# Designing a minibinder for GlxA

The target is the HTH araC/xylS-type domain of the transcriptional regulator GlxA from Rhizobium meliloti.

Target sequence: LAVLEKMETAIERPLDRTAMARLAGVSPRHLDRLFREHRGTGFLDTYREIRLRHARRLLQQSPLSIPEIAYATGFSSPAHFSNAFKRLFSQTPGSLRRR

Starting binder sequence: SPFNEEDYRRLAAGENDPAARQRLLAAIRKLIDYFRDALRRGKGSADTVIMVNNLEKLYRKVAAGQATREELLLLFLLYRMFFPEEQ

A model of the two together, with the target as the first chain:
Amino acid sequence: LAVLEKMETAIERPLDRTAMARLAGVSPRHLDRLFREHRGTGFLDTYREIRLRHARRLLQQSPLSIPEIAYATGFSSPAHFSNAFKRLFSQTPGSLRRR
Amino acid sequence: SPFNEEDYRRLAAGENDPAARQRLLAAIRKLIDYFRDALRRGKGSADTVIMVNNLEKLYRKVAAGQATREELLLLFLLYRMFFPEEQ
């Protein structure tokens, strides 16, 4: 529980695009366009990368299982997490951890 | 030193941390300056103007100690997304 609380305070439960847009004072479409204009990638893709980089730190620095990390970083399943992780980092979460 | 994840966590937990608050205010100013510079270079849009206005409002709420947990999360995420090298 304490480890999960630390993980949640490091990255809050993911806010969806609608909630983030509301807080930013723009429509979801406008939020995504703003990110494309200034970052070259839409909001959701950018946010997923941040969650994946946090998950990478957890893989290297914590004893949490891969499913626990997937859920703690806001992914709907370990499979979705592993696929997204491999796409971004060119290696699986398991491969990174075996080092 | 730049605004960081530990600063965010302490502020979101409601801790009275003036140094973390000042680092967050500086981070918001960097975001505002980033978007204003984009507007000056013709690289922004109406959405950019709206974002600047909302960041100014959030700046004042943070300075007054009145930002909500959700607003602090938004600011932390925006800062990380636009200044990833300062993590």

All structures and outcomes here are computed predictions, with no laboratory measurement behind them.

## Binder helix 4 and its surroundings

Q: Does L73R make this a better or a worse binder?

A: A far better one, by prediction, and it becomes the best design so far. On binder helix 4, leucine rests against target L15, whereas arginine hydrogen-bonds to the backbone of target A10 and R13. Those bonds probably outweigh the like charge of target R13.

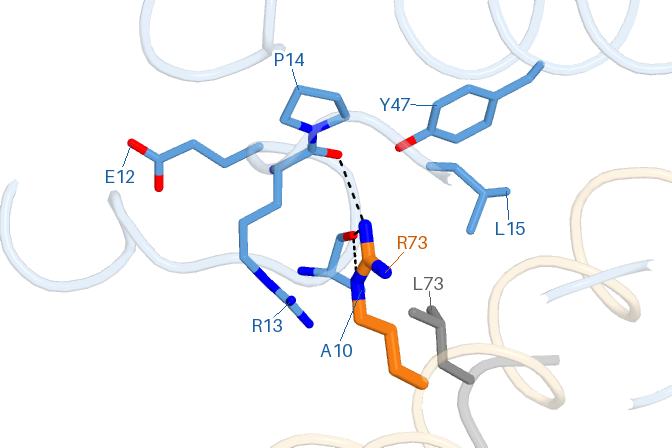
Close-up of L73R near target A10, R13 and L15, with the old side chain gray, the new one orange and target residues blue. The close-ups each come from a single predicted structure, whose polar contacts are dashed; the text follows the consensus of the predictions, so the two can differ.

Q: Would the T48F+L74I+Q87L design lose grip on the target?

A: Yes, its predicted grip loosens greatly, and no reliable pose emerges. Binder T48 normally hydrogen-bonds to target H38, L74 lies against target A19, M20 and L23, and Q87 hardly participates. Added bulk at 48 or altered branching at 74 could spoil the fit.

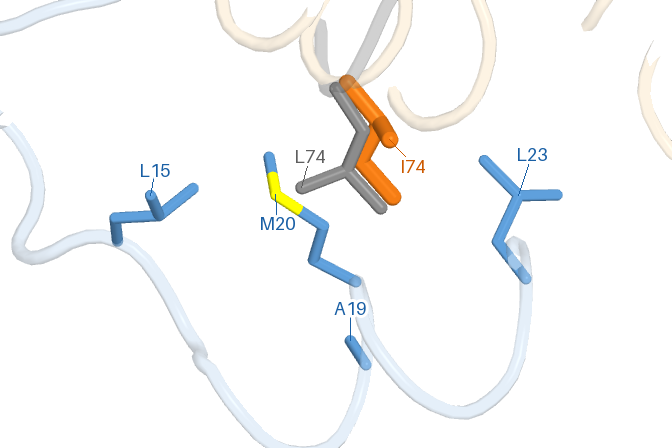
Close-up of L74I near target A19, M20 and L23.

Q: Should E5T+R80Y+F82D be avoided?

A: Yes, predicted binding drops sharply. Binder residue 5 shifts from target T9 to K6, and Y80 gains contacts with target I11, Y47, I50 and H54. However, D82 abandons the phenylalanine's packing against target F35 and H38, a plausible cause that this combination cannot isolate.

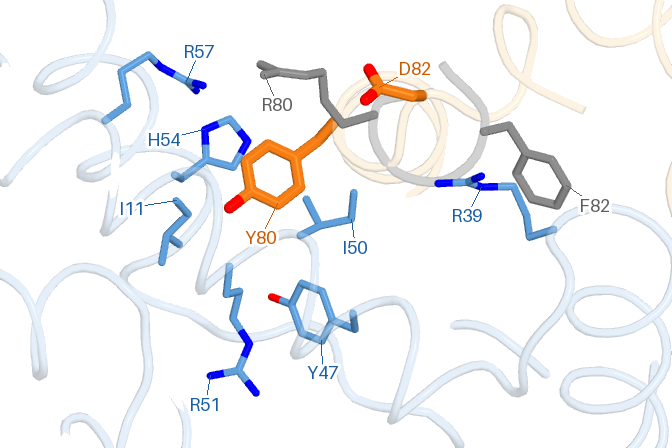
Close-up of R80Y+F82D near target R39, Y47, I50 and H54.

## Helix 3, helix 4 and the binder's tail

Q: Is the I50T design predicted to bind more strongly or more weakly?

A: Neither; it about equals the best design so far and is not kept. On binder helix 3, threonine touches target G25 and V26 just as isoleucine does, suggesting that this spot needs no large hydrophobic group.

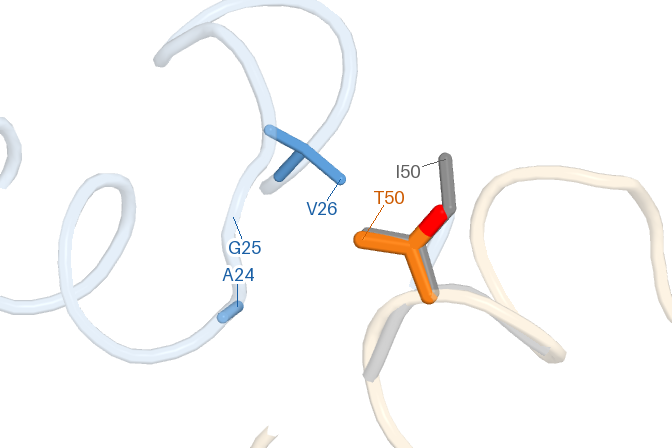
Close-up of I50T near target A24, G25 and V26.

Q: Does E86D make a better or a worse binder?

A: Neither; predicted binding stays comparable, and E86 remains. Neither acid makes lasting target contact from the binder's tail, so shortening the side chain probably matters little.

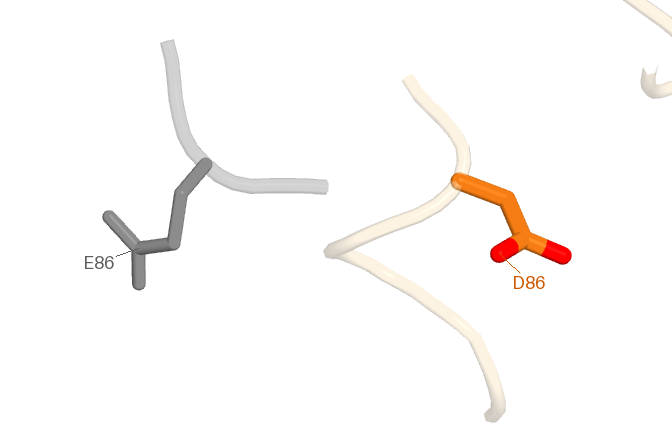
Close-up of E86D, with the old binder laid onto the new pose and no target residue near enough to draw.

Q: Would I50A+A64S loosen the binder's grip?

A: No, the modelled grip stays about the same, and the pair is set aside. Binder A50 only grazes target A24, G25 and V26, while position 64 stays clear of the target. A new backbone hydrogen bond between binder M51 and target A24 may offset the lost packing.

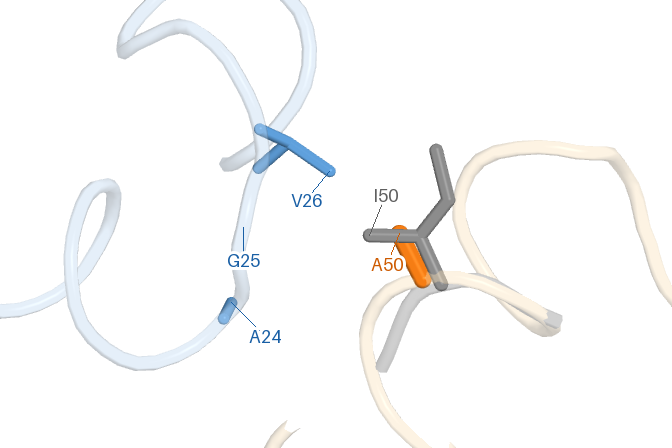
Close-up of I50A near target A24, G25 and V26.

Q: Should K43R+E70Q+R73I be avoided?

A: Yes, predicted binding drops. Binder Q70 loses the salt bridge to target R13, and I73 swaps backbone hydrogen bonds for packing on target A10 and L15. Position 43 remains marginal, so the lost polar links are the likelier cause.

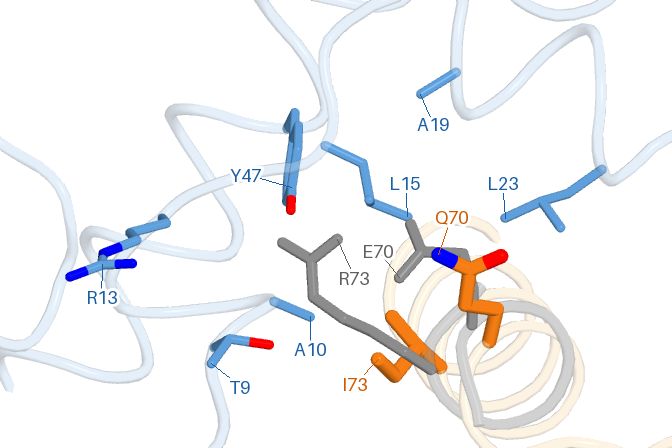
Close-up of R73I+E70Q near target A10, R13, L15 and L23.

Q: Which describes predicted binding with T48K+I50A+F76Y, stronger or weaker?

A: Stronger, making this the best design so far. Binder K48 trades a hydrogen bond to target H38 for packing on target L34 and a salt bridge with target E37. A50 makes little contact, and Y76 keeps the contact with target A10. Lysine's reach and charge may explain the gain, though it is never tested alone.

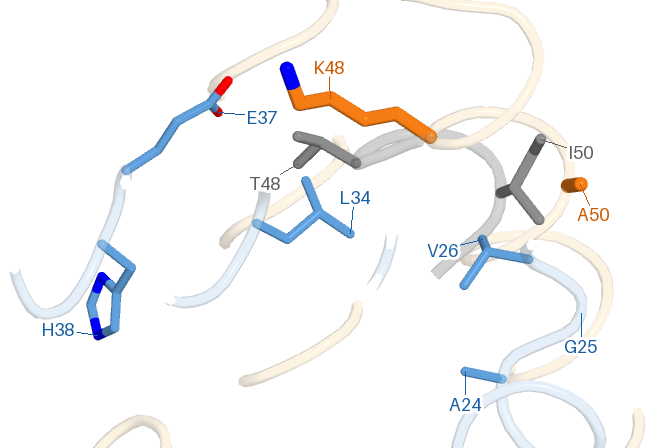
Close-up of T48K+I50A near target G25, L34, E37 and H38.

## Helix 1 and the hydrophobic contacts

Q: Is the binder better or worse with R9K?

A: Neither, in the prediction, so R9 stays. On binder helix 1, arginine brushes target E5, M7 and T9, while lysine settles against T9. This edge seems to accept either long, positive side chain.

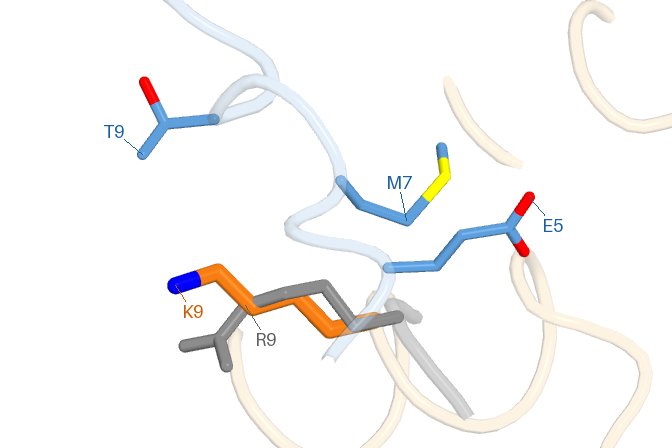
Close-up of R9K near target E5, M7 and T9.

Q: Would the R80M+F82E+P84A design lose grip?

A: Yes, the predicted loss is large. Binder M80 touches target I50 but forfeits the salt bridge to target E8, and A84 loses contact with target R39. E82 hydrogen-bonds to target H38 but no longer packs on target F35, again suggesting that an acid poorly replaces the ring.

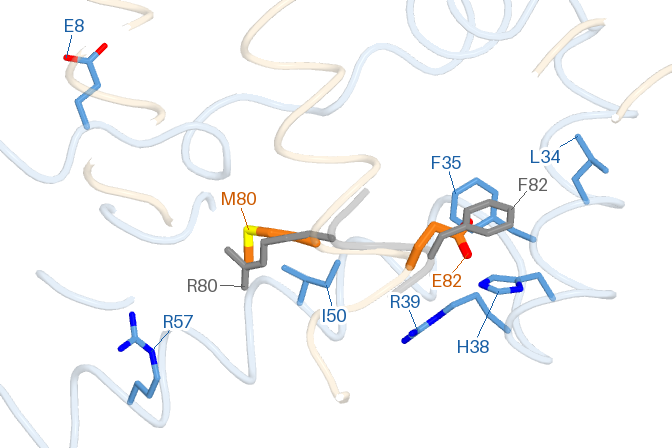
Close-up of F82E+R80M near target E8, F35, H38 and I50.

Q: Should R73L+L74A be avoided?

A: Yes, computed binding falls steeply and the pose shifts. Binder L73 cannot make arginine's hydrogen bonds to the backbone of target A10, R13 and P14. A74 still touches target M20 and L23 but loses A19. The reversal at 73 fits the first design's result, although both mutations may contribute.

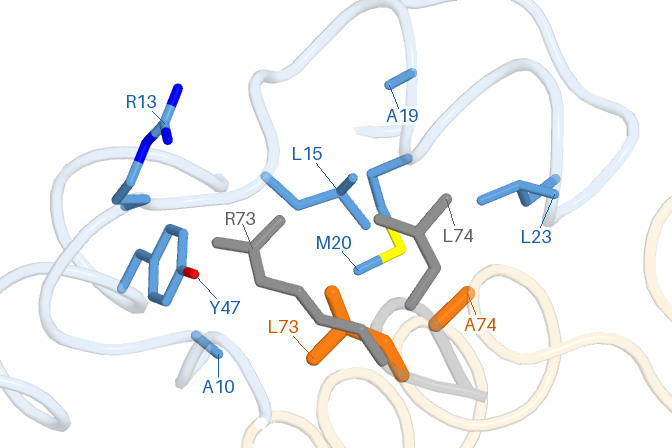
Close-up of R73L+L74A near target A10, R13, A19, M20 and L23.

Q: Is predicted binding stronger or weaker with L58N+F82K?

A: Much weaker, with no dependable pose. Binder L58 ordinarily meets target L23, and F82 meets target F35 and H38. Both hydrophobic side chains turn polar, and losing the ring at 82 is a recurring suspect.

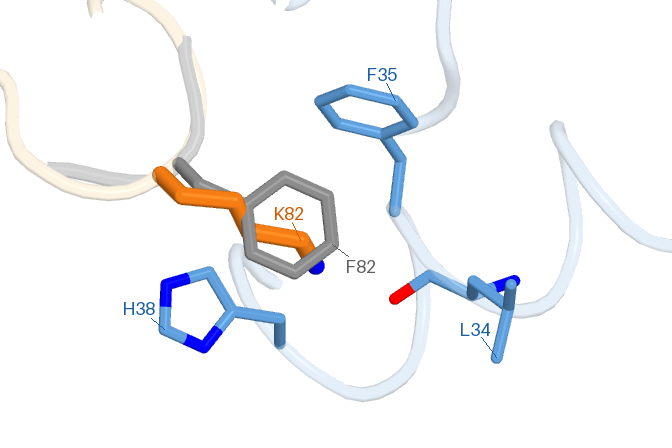
Close-up of F82K near target L34, F35 and H38, with the variant laid onto the earlier design's pose.

Q: Does E5D+A50G+M51R give a better or a worse binder?

A: A far worse one, by prediction, and its placement is uncertain. Shortening binder E5 may break its hydrogen bonds to target T9 and A10. Glycine could destabilize helix 3, and R51 puts a charge where methionine meets target A24. These effects cannot be separated.

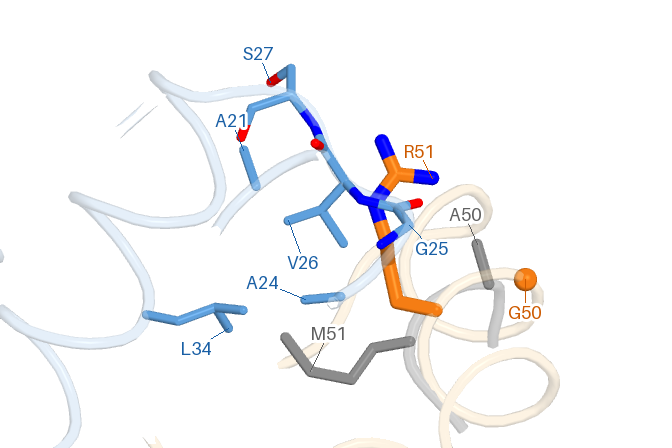
Close-up of M51R+A50G near target A24, G25 and V26, with the variant laid onto the earlier design's pose.

Q: Would R80E cost the binder any grip?

A: No, predicted grip is about unchanged, and R80 is retained. Glutamate loses the salt bridge to target E8, but removes the like charge near target R57 and leans on target I50. These changes may cancel, so the bridge appears dispensable.

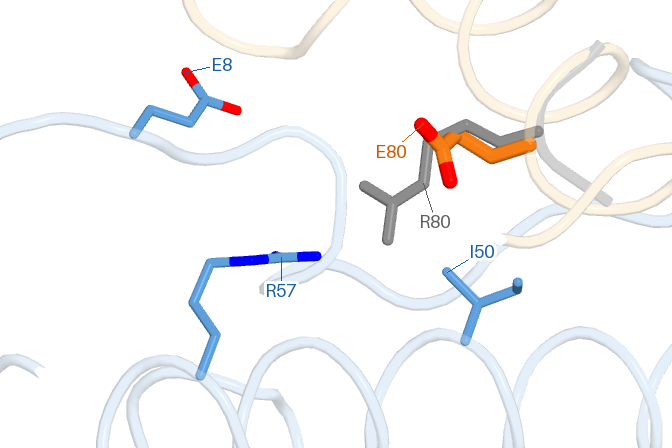
Close-up of R80E near target E8, I50 and R57.

## Around target L23, Y47 and A10

Q: Should L58A+A64S be avoided?

A: No, it boosts predicted binding and becomes the best design so far. Binder A58 gives up contact with target L23, and S64 remains away from the target. Elsewhere, binder D47 gains a salt bridge with target R33. Less bulk at 58 may let helix 3 settle differently, but the contacts do not clearly explain the gain.

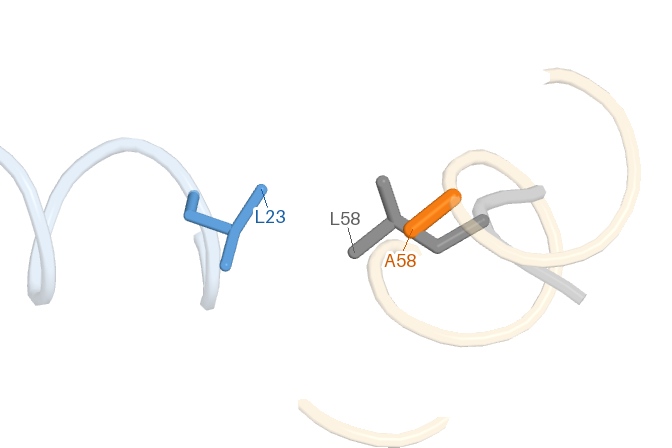
Close-up of L58A near target L23.

Q: Does Y76R+M81E make predicted binding stronger or weaker?

A: Far weaker, and the model finds no convincing pose. Binder Y76 normally covers target A10, while M81 nestles among target L15, F35, F43, T46 and Y47. Burying an acid in that largely hydrophobic pocket is probably costly, though R76 may share responsibility.

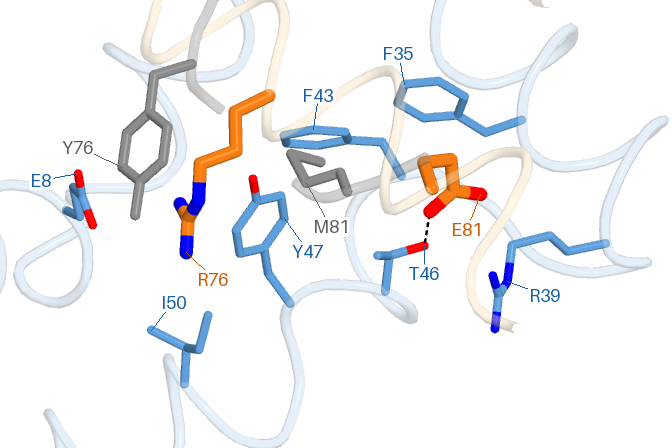
Close-up of M81E+Y76R near target F35, F43, T46 and Y47.

Q: Does L77V make the binder better or worse?

A: Much worse, according to the prediction. Binder V77 keeps leucine's contacts with target A10, L15 and Y47 and adds M20, so the contacts do not explain the drop. Valine is shorter and less suited to helices, which might impair the fit.

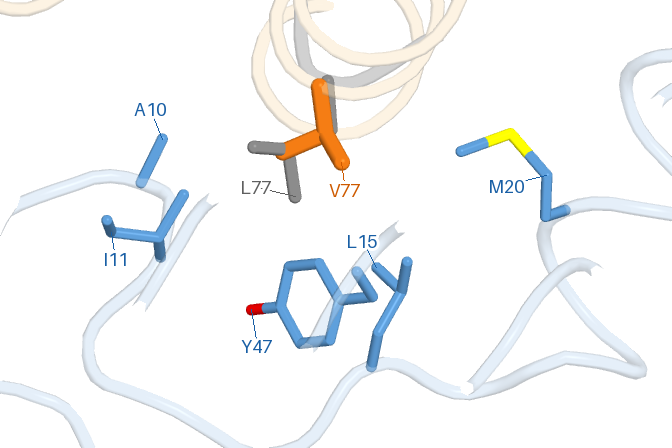
Close-up of L77V near target A10, L15, M20 and Y47.

Q: Would the R9Q+L77N+F82Y design lose grip?

A: Yes, predicted grip weakens greatly, leaving no trustworthy pose. The mutations replace binder R9, which hydrogen-bonds to the backbone of target E5 and M7, put a polar amide where leucine meets target L15 and Y47, and add a hydroxyl near target F35. Position 77's sensitivity makes it a suspect, so tyrosine at 82 cannot be judged.

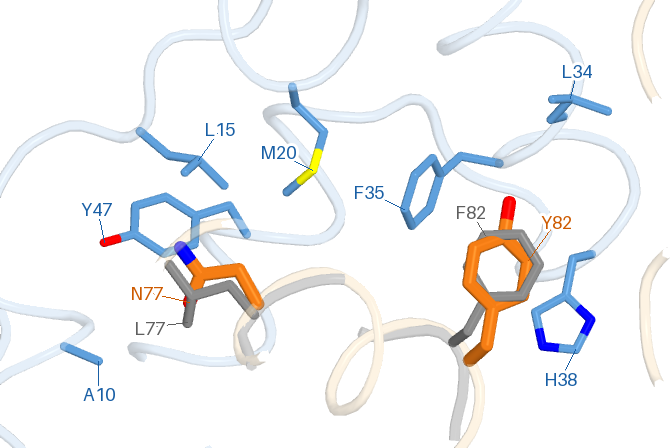
Close-up of L77N+F82Y near target L15, F35, H38 and Y47, with the variant laid onto the earlier design's pose.

Q: Should Y8R+R80N be avoided?

A: Yes, predicted binding declines. Binder R8 still touches target A10 and adds a hydrogen bond to the backbone of target E8. N80 loses the E8 salt bridge and most contact with target I50, while binder E5 loses contacts too. Since R80E is tolerated, the missing bridge alone seems an insufficient explanation.

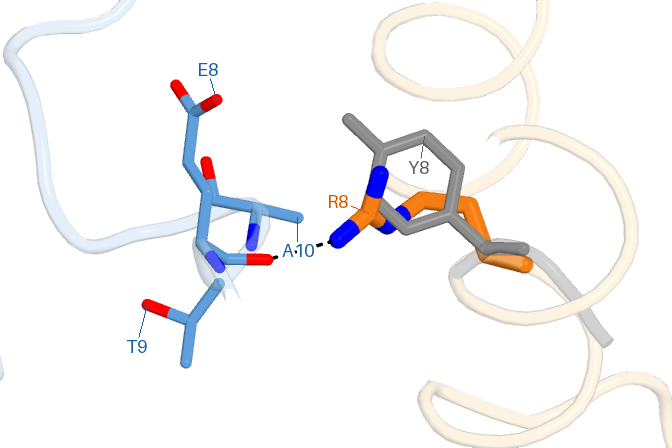
Close-up of Y8R near target E8, T9 and A10.

## What the target wants from a binder

The best design overall carries T48K+I50A+L58A+A64S+L73R+F76Y. It has a confidently modelled interface and is predicted to bind far better than the starting design.

Final binder sequence: SPFNEEDYRRLAAGENDPAARQRLLAAIRKLIDYFRDALRRGKGSADKVAMVNNLEKAYRKVASGQATREELRLLYLLYRMFFPEEQ

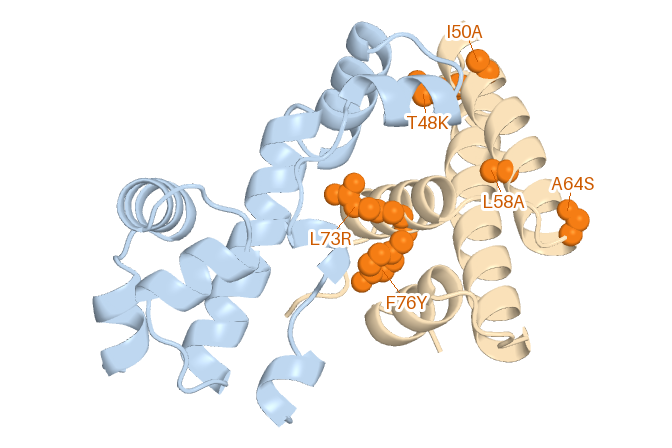
The whole final complex, with the target pale blue, the binder pale orange and side chains that differ from the start shown as orange spheres.

The predictions favor an interface built around binder helix 4. The clearest preferences, each tested alone, are arginine over leucine at 73, reaching the backbone of target A10, R13 and P14, and leucine over valine at 77, against target L15 and Y47. Combined mutations also suggest keeping hydrophobic side chains elsewhere: L74 against target M20 and L23, M81 in the pocket around target F43, and F82 against target F35 and H38.

Around this core, the favored design pairs binder K48 with target E37, binder D47 with target R33, and binder E70 with target R13. Alanine is accepted at binder positions 50 and 58, and positions 9, 64, 80 and 86 tolerate some substitution. The predictions argue against removing R73, shortening L77 or placing a charge at 81 or 82, though that last warning rests only on designs with several mutations.